# Minibinder substitutions against YceD

The target is the large ribosomal RNA subunit accumulation protein YceD from unclassified Betaproteobacteria, possibly a single domain of it. Its binding site combines helices, short stretches of strand and loops, with acidic patches beside hydrophobic ones.

Target sequence: MFARAVIDSLEFARTEQTLEGNVPVPDLARLRDSLHDALGRVDVVVRGGKDAQRRPILRVDVAGELHLECQRCLGRLDFPLRLSNSLLLASQAEADSGAFDDMEADWIVASPELDLMALVEDEIILSLPYAPRHAEGQCEQGGARDRDDGGASPFAKLAALKRDDH

Starting 80-residue minibinder: QREVERILKLIIPKIHVLLKRRGHTKAKIIIIIKKFKDDEDIEEILEMLAKQTTSKRIKAIFEYIWEVFEEFRKEERKKQ

Structure prediction before any mutation:
């Protein structure tokens, strides 16, 4: 469905093109270390356009569900993925000079051969929790909790690790 | 312990994306990641990266990565 894997980013933005795809999770290879399993699919929409200052942007929308690996119990964590982000298209000279470093908006270097799957993977990677875990008390009771000393998860769990309860 | 190494493995792809967007070549990205692994002064590296952006999302990611690496180094010193 992502029939066009490579685009000219500035032309795509100028002509306000849209590409959509339903992407199998196994095709998102760089997510592998975060996943419990690669079952499922995500819906992706990439739109070209301009921001309020008429600067070229790409809008990336992803929706679906990922099966992440819980860092507390190592079991399956059903993670509803819903992201939407706008990316300014900077020239290489603008990137090198730091012209956009003072802006709050995200940006990427414009490319005449932008790999759309790589862009989508990048956005998903940045959106994932740093250390995904089930809500308190929601981990599977299948013994994984016992195996991890209760502390393989995010920074909140690093305090538990530092108490030497290992 | 293996758990801290697992958390760092989850963070490295985020570091890769952030460095790529800064116009760094892949070779420079590899060198910076290698410095993390070789116990170089990660604070200087993260400060350099954080100063190059005012994006709130990207800055928050850098601050989180810094906190993870700081805790990781504290645990490594405790083992030695």
């Amino acid at each position: 469905m992502f029939a066009r894997a490579v685009i000219d980013s500035l032309e795509f933005a100028r002509t306000e093109q849209t590409l959509e795809g339903n992407v199998p999770v196994p095709d998102l290879a760089r997510l592998r270390d975060s996943l419990h399993d690669a079952l499922g699919r995500v819906d992706v929409v990439v739109r070209g356009g301009k921001d309020a200052q008429r600067r070229p942007i790409l809008r990336v929308d992803v929706a679906g569900e990922l099966h992440l690996e819980c860092q507390r119990c190592l079991g399956r964590l059903d993670f509803p993925l819903r992201l939407s982000n706008s990316l300014l298209l900077a020239s290489q000279a603008e990137a090198d000079s730091g012209a956009f470093d003072d802006m709050e908006a995200d940006w990427i270097v414009a490319s005449p051969e932008l790999d759309l799957m790589a862009l989508v993977e990048d956005e998903i990677i940045l959106s994932l929790p740093y250390a995904p875990r089930h809500a308190e008390g929601q981990c599977e009771q299948g013994g994984a909790r016992d195996r991890d000393d209760g502390g393989a998860s995010p920074f909140a769990k690093l305090a538990a690790l530092k108490r030497d309860d290992h | 312990q293996r758990e801290v190494e697992r958390i760092l493995k989850l963070i490295i792809p985020k570091i890769h994306v952030l460095l790529k967007r800064r116009g760094h070549t892949k070779a420079k990205i590899i060198i910076i990641i290698k410095k993390f692994k070789d116990d170089e002064d990660i604070e200087e590296i993260l400060e350099m990266l954080a100063k190059q952006t005012t994006s709130k999302r990207i800055k928050a990611i850098f601050e989180y990565i810094w906190e993870v690496f700081e805790e990781f180094r504290k645990e490594e010193r405790k083992k030695q």

All structures and outcomes here are computational predictions, with no laboratory measurement behind them. Each variant carries one binder substitution and is compared with the parent, the best design up to that point.

## 1. p.Lys20Ser

The p.Lys20Ser substitution is predicted to be neutral. In binder helix 1, Lys20 forms a salt bridge with target Asp122 but also lies near the positive target Arg30. Serine makes no lasting contact, so losing an attraction and a repulsion together may roughly cancel out. The parent stays.

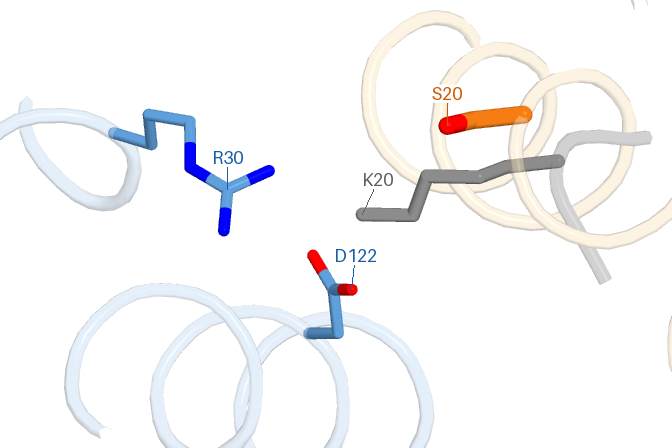
Close-up of p.Lys20Ser with target Arg30 and Asp122, showing the old side chain in gray, the new one in orange and target residues in blue. Dashes in these pictures mark polar contacts in a single prediction; the discussion ignores those that don't recur across predictions.

## 2. p.Lys14His

With p.Lys14His, predicted affinity falls. Lys14, in helix 1, hydrogen-bonds to the backbone of target Ile125 and Leu128 and lies against Ile125 and Tyr130. The variant cannot be placed reliably on the target, so its contacts are unknown. Histidine, shorter and mostly uncharged, probably cannot replace lysine's amino group at those backbone carbonyls. Lys14 is kept.

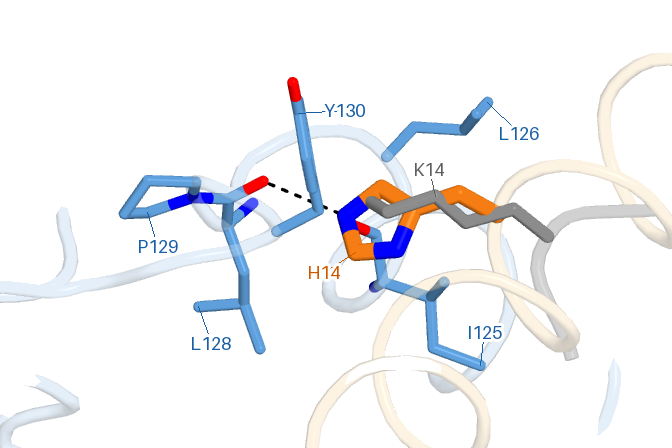
Position 14 in p.Lys14His, with target Ile125, Leu128 and Tyr130.

## 3. p.Arg57Lys

The p.Arg57Lys variant scores level with the parent. Arg57, in helix 4, forms salt bridges with target Asp106 and Glu123 and touches Leu126. Lysine retains only the Asp106 pairing, and the binder shifts, losing some neighboring loop contacts while its Ile7 meets target Phe155. A positive charge near Asp106 may be sufficient here. The parent is unchanged.

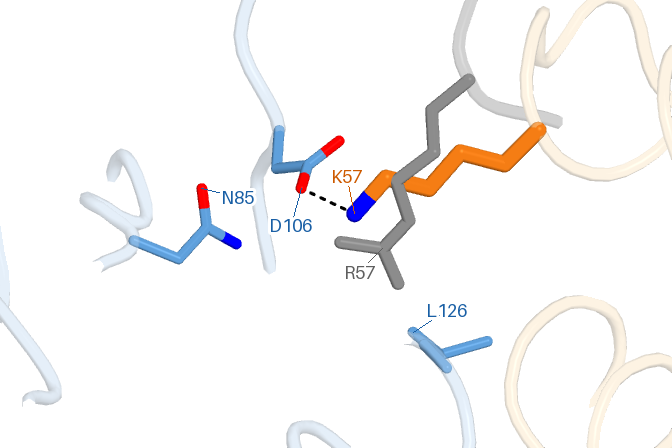
The p.Arg57Lys site with target Asn85, Asp106 and Leu126, the old binder superimposed on the new pose.

## 4. p.Lys9Tyr

Predicted affinity holds steady with p.Lys9Tyr. Lys9 in helix 1 rests against target Asp33 without forming a salt bridge, and tyrosine does the same. This contact apparently does not depend on charge. The substitution is not carried forward.

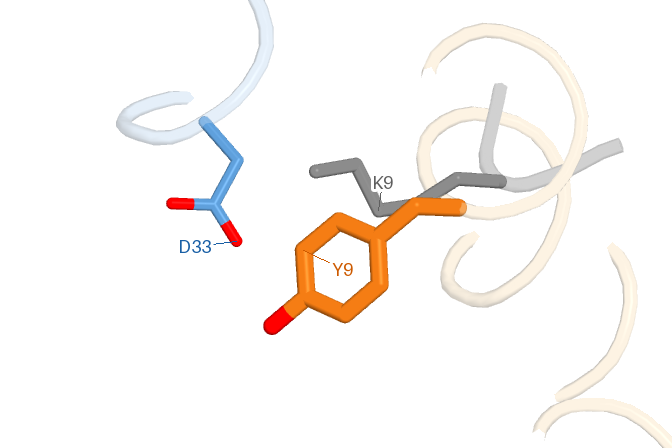
The p.Lys9Tyr substitution beside target Asp33.

## 5. p.Glu67Tyr

For p.Glu67Tyr, the prediction is essentially unchanged. Glu67 in helix 4 has no persistent partner, whereas the tyrosine ring reaches target Lys157 and Leu158, near the C-terminus. The added contact may be too peripheral to matter, and Glu67 stays.

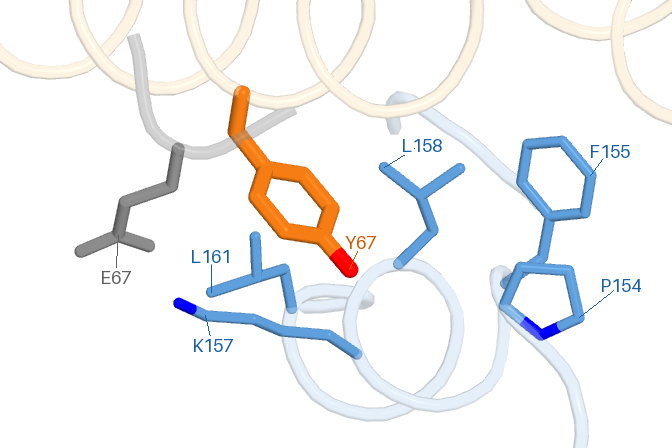
View of p.Glu67Tyr with target Phe155, Lys157, Leu158 and Leu161.

## 6. p.Glu71Trp

The p.Glu71Trp variant ranks alongside the parent. Binder Glu71, a turn further along helix 4, does not consistently touch the target. Tryptophan lies against target Ser153 and Pro154, but covering this loop with a large ring seems to add little. The parent is retained.

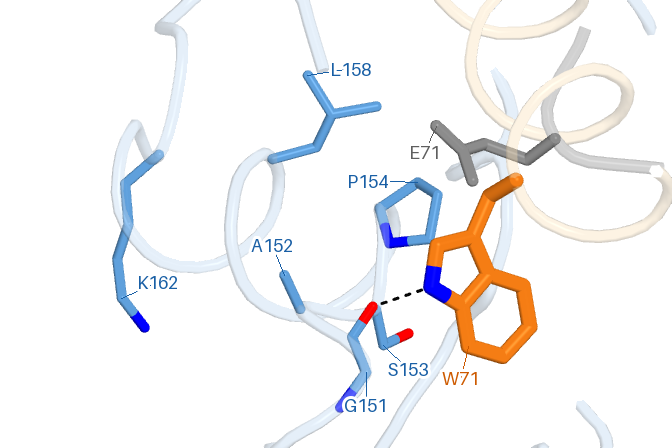
The p.Glu71Trp site with target Ser153, Pro154 and Leu158.

## 7. p.Thr53Asn

The p.Thr53Asn variant is predicted to bind more tightly. Thr53, in the binder loop before helix 4, only grazes target Asp101, while asparagine settles against target Gly98. Neighboring contacts rearrange: binder Thr54 gains a backbone-to-backbone hydrogen bond with target Asp102 and loses a hydrogen bond to Met103, and binder Lys56 now touches Asp102.

Asparagine accommodates backbone shapes that the β-branched threonine disfavors, which may help this loop fit the target's acidic loop. This variant becomes the parent.

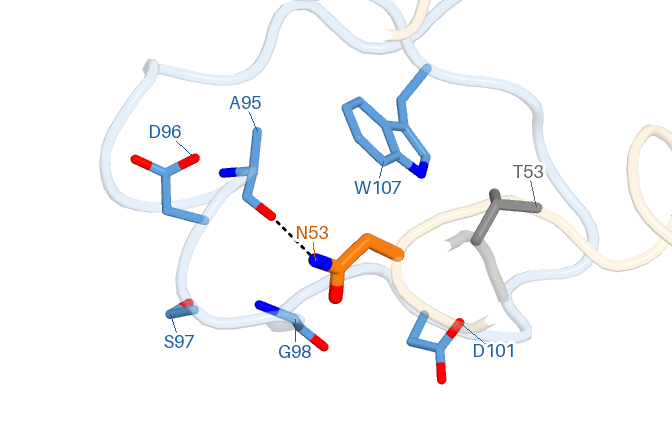
The p.Thr53Asn site with target Ala95, Gly98, Asp101 and Trp107, the old binder overlaid on the new pose.

## 8. p.Glu71Gln

Introducing p.Glu71Gln leaves predicted affinity about where it was. Glutamine removes a negative charge from helix 4 and touches target Leu161, where glutamate had no regular contact. As with tryptophan, a new contact from this position seems to count for little. Binder Glu71 remains.

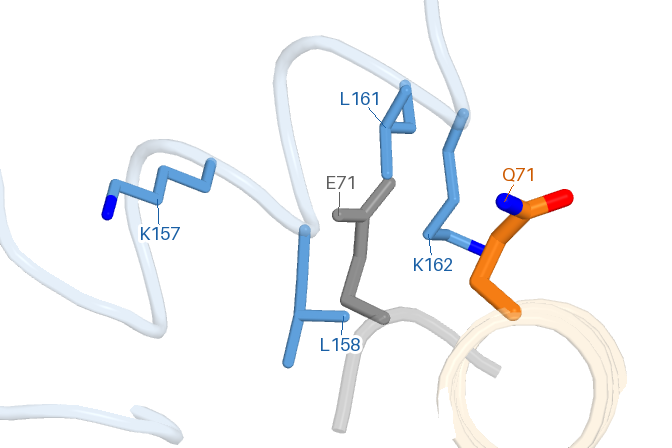
Close-up of p.Glu71Gln with target Lys157, Leu158, Leu161 and Lys162.

## 9. p.Arg22Met

The p.Arg22Met substitution is predicted to be beneficial. Arg22 in helix 1 touched target Trp107 in the starting design, but has no stable target contact in the current parent, and neither does methionine. The contacts therefore do not explain the gain, though an effect on the binder's own structure is possible. Met22 joins Asn53 in the parent.

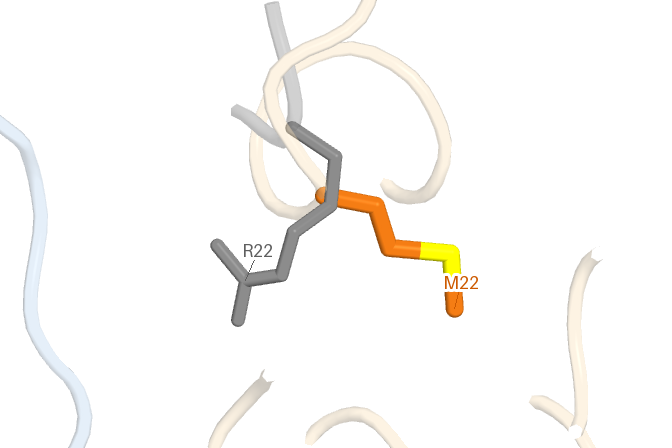
The p.Arg22Met site, with the old binder superimposed on the new pose and no target residue near enough to draw.

## 10. p.Lys59Glu

With p.Lys59Glu, the binder is predicted to bind much more weakly. In the parent, Lys59 of helix 4 forms salt bridges with target Asp101 and Asp102. No dependable binding arrangement emerges for the variant. Reversing the charge probably turns attraction into repulsion beside this strongly acidic loop. Lys59 is kept.

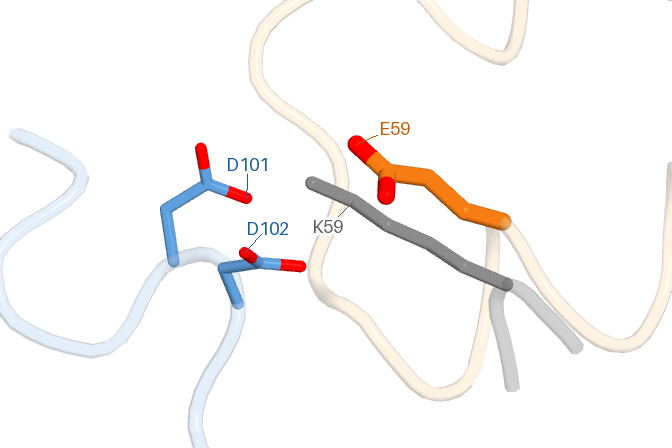
The p.Lys59Glu variant placed on the parent's pose, with target Asp101 and Asp102.

## 11. p.Leu10Ile

The p.Leu10Ile substitution has no appreciable predicted effect. Leu10 in helix 1 sits against target Ser34 and Gln71. Isoleucine keeps Gln71 and exchanges Ser34 for Tyr130, suggesting that a similarly sized aliphatic side chain fills the space equally well. The parent keeps leucine.

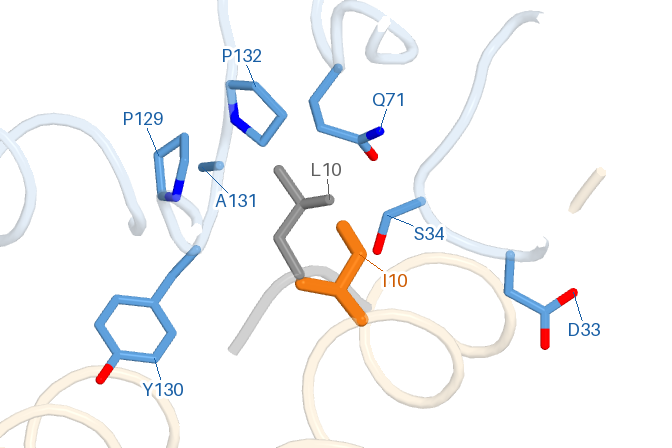
Position 10 in p.Leu10Ile, with target Ser34, Gln71 and Tyr130.

## 12. p.Arg21His

Predicted affinity falls sharply with p.Arg21His. Arg21 extends from helix 1 to form salt bridges with target Asp106 and Glu123 while lying against Ile108. Histidine preserves the Ile108 contact and hydrogen-bonds to the backbone of target Trp107, but the salt bridges disappear. The new bond seems a poor replacement for a positive charge among these carboxylates. Arg21 stays.

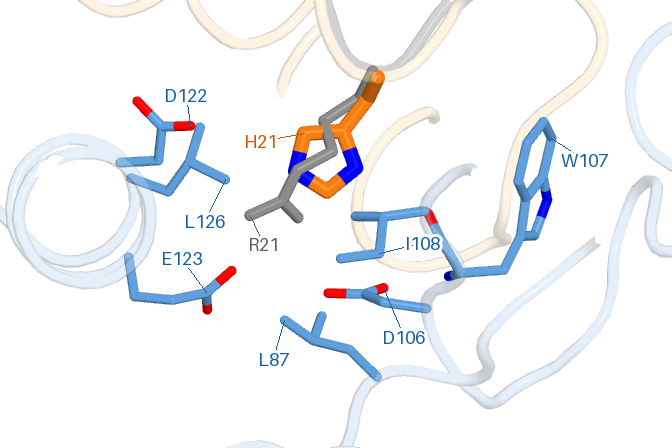
The p.Arg21His site with target Asp106, Trp107, Ile108 and Glu123.

## 13. p.Arg21Leu

The p.Arg21Leu variant scores below the parent. Leucine gives up arginine's salt bridges to target Asp106 and Glu123 and only brushes Ile108 and Leu126. Binder Pro13 also loses contact with target Ile125. Lost charge pairing is again the likely cause, although the contacts do not show why leucine costs less than histidine. The variant is dropped.

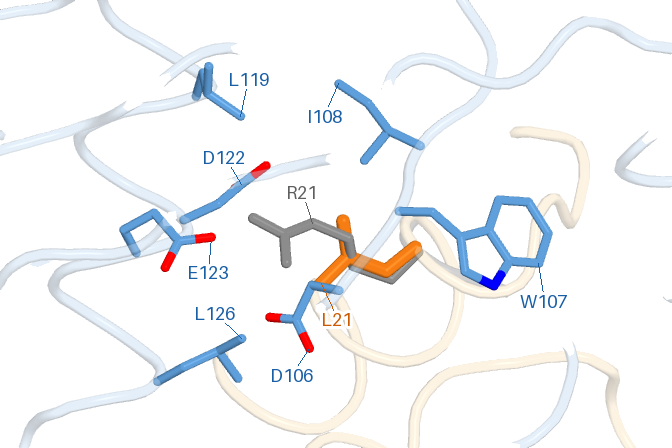
View of p.Arg21Leu with target Asp106, Ile108, Glu123 and Leu126.

## 14. p.Thr54Lys

Predicted affinity rises with p.Thr54Lys. This binder loop position hydrogen-bonds through its backbone to target Asp101 and Asp102 both before and after the substitution. Elsewhere, binder Glu3 gains a hydrogen bond to target Ser153, while binder Lys59 loses its salt bridge with Asp101 and binder Lys14 stops packing against target Ile125.

The new lysine forms no salt bridge, so the contacts offer no clear explanation. Extra positive charge near the acidic loop may help at longer range. Lys54 is carried forward with Met22 and Asn53.

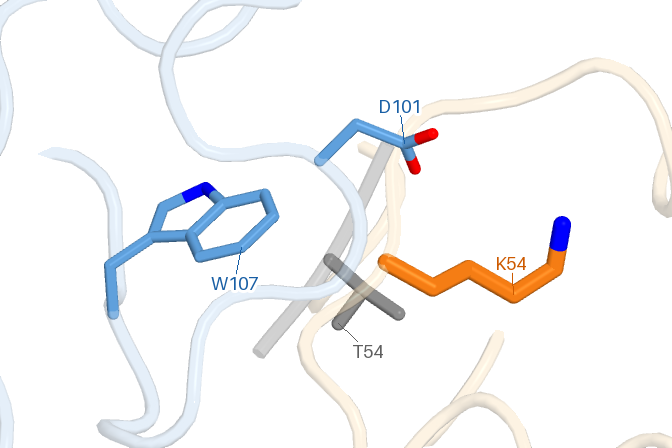
The p.Thr54Lys substitution with target Asp101 and Trp107.

## 15. p.Val17Ile

The p.Val17Ile variant ranks far worse than the parent. In helix 1, valine and isoleucine both nestle against target Asp122, Ile125 and Leu126. However, the binder moves, and its loop loses the hydrogen bonds from Asn53 to the target Ala95 backbone and from the Lys54 backbone to target Asp101. The extra methyl group may act as a wedge at a spot already filled. Val17 is retained.

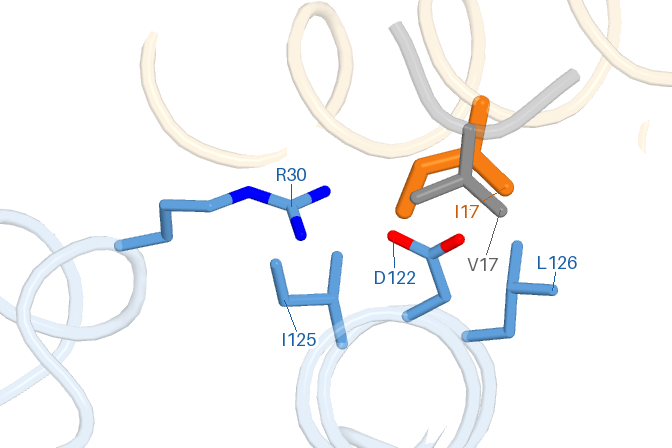
Close-up of p.Val17Ile with target Asp122, Ile125 and Leu126.

## 16. p.Leu10Trp

The p.Leu10Trp substitution is predicted to be deleterious. Tryptophan keeps leucine's contacts with target Ser34 and Gln71, adds Leu68, Ala131 and Pro132, and hydrogen-bonds to Gln71. Binder Lys9 and Lys14 also gain polar contacts, but binder Arg6 loses a hydrogen bond to target Gln71. Since isoleucine is tolerated, the bulky ring may crowd this site despite touching more of it. Leu10 stays.

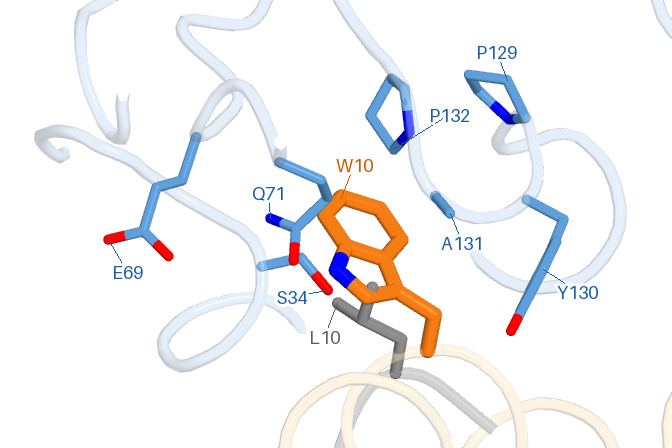
The p.Leu10Trp site with target Ser34, Gln71, Ala131 and Pro132.

## 17. p.Arg21Gln

The p.Arg21Gln variant scores far below the parent. Glutamine still touches target Ile108 but lacks the salt bridge that Arg21 makes with Glu123 in this parent. Histidine, leucine and glutamine all lower predicted affinity, which suggests that neither polarity nor hydrophobic contact replaces arginine's charge and reach. The parent stands.

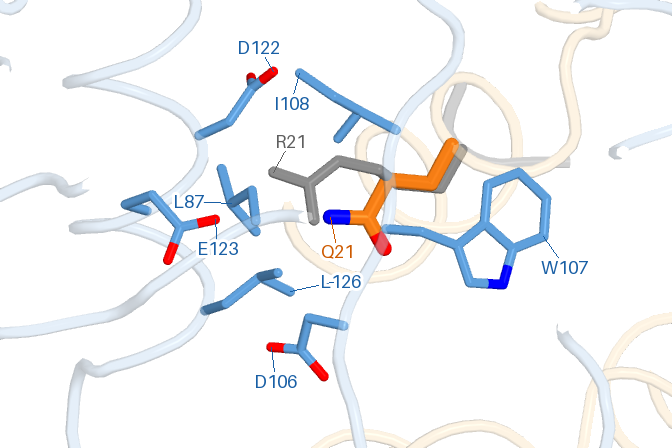
Position 21 in p.Arg21Gln, with target Asp106, Ile108 and Glu123.

## 18. p.Ser55Val

A large fall in predicted affinity follows p.Ser55Val. Ser55, in the binder loop, hydrogen-bonds to target Asp106. Valine still touches that residue but has no hydroxyl to offer it. Binder Asn53 and Lys54 also lose their hydrogen bonds to target Ala95 and Asp101, respectively, suggesting that the small, polar serine helps seat the whole loop. Ser55 is kept.

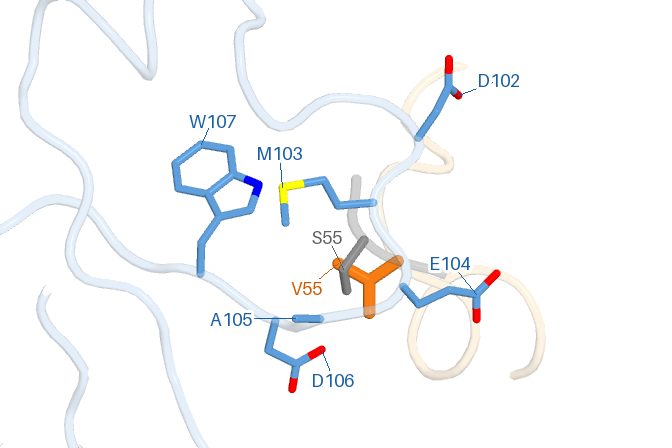
The p.Ser55Val site with target Asp102, Met103, Glu104 and Asp106.

## Final design

The best design is p.Arg22Met/p.Thr53Asn/p.Thr54Lys. It is predicted to bind much more tightly than the starting design, and its interface is modelled with confidence.

Final sequence: QREVERILKLIIPKIHVLLKRMGHTKAKIIIIIKKFKDDEDIEEILEMLAKQNKSKRIKAIFEYIWEVFEEFRKEERKKQ

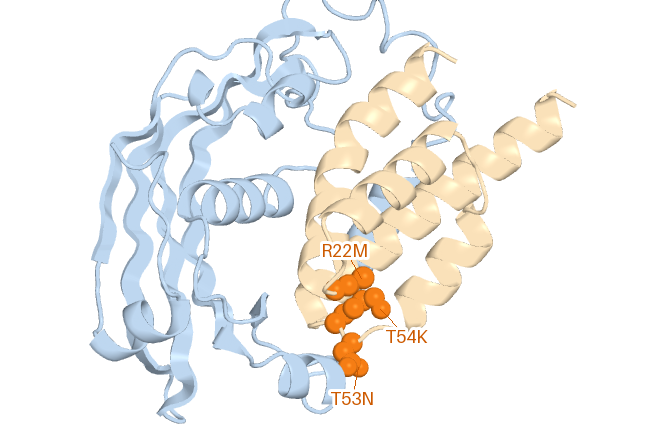
The whole final complex, with the target in pale blue, the binder in pale orange and side chains that differ from the start as orange spheres.

## What the predictions favor

On binder helix 1, the predictions favor Lys14 reaching the target backbone at Ile125 and Leu128, a compact Val17 against target Ile125 and Leu126, and Arg21 paired with target Glu123. Binder position 10 suits a medium-sized aliphatic residue such as leucine or isoleucine. Methionine is preferred to arginine at binder position 22, for reasons that remain unclear.

Facing the target's acidic stretch from Asp101 to Asp106, the predictions favor polar and positive binder residues: Asn53, Lys54, the hydroxyl of Ser55, arginine or lysine at 57, and lysine over glutamate at 59. Binder positions 9, 20, 67 and 71 tolerate the substitutions tried, and new contacts from 67 or 71 to the target's C-terminal region bring no predicted gain.

The changes to avoid in the binder are histidine at 14, removing the charge at 21, an acidic residue at 59, a hydrophobic replacement for Ser55, and extra bulk at 10 or 17, where even one added methyl group on Val17 is predicted to be costly.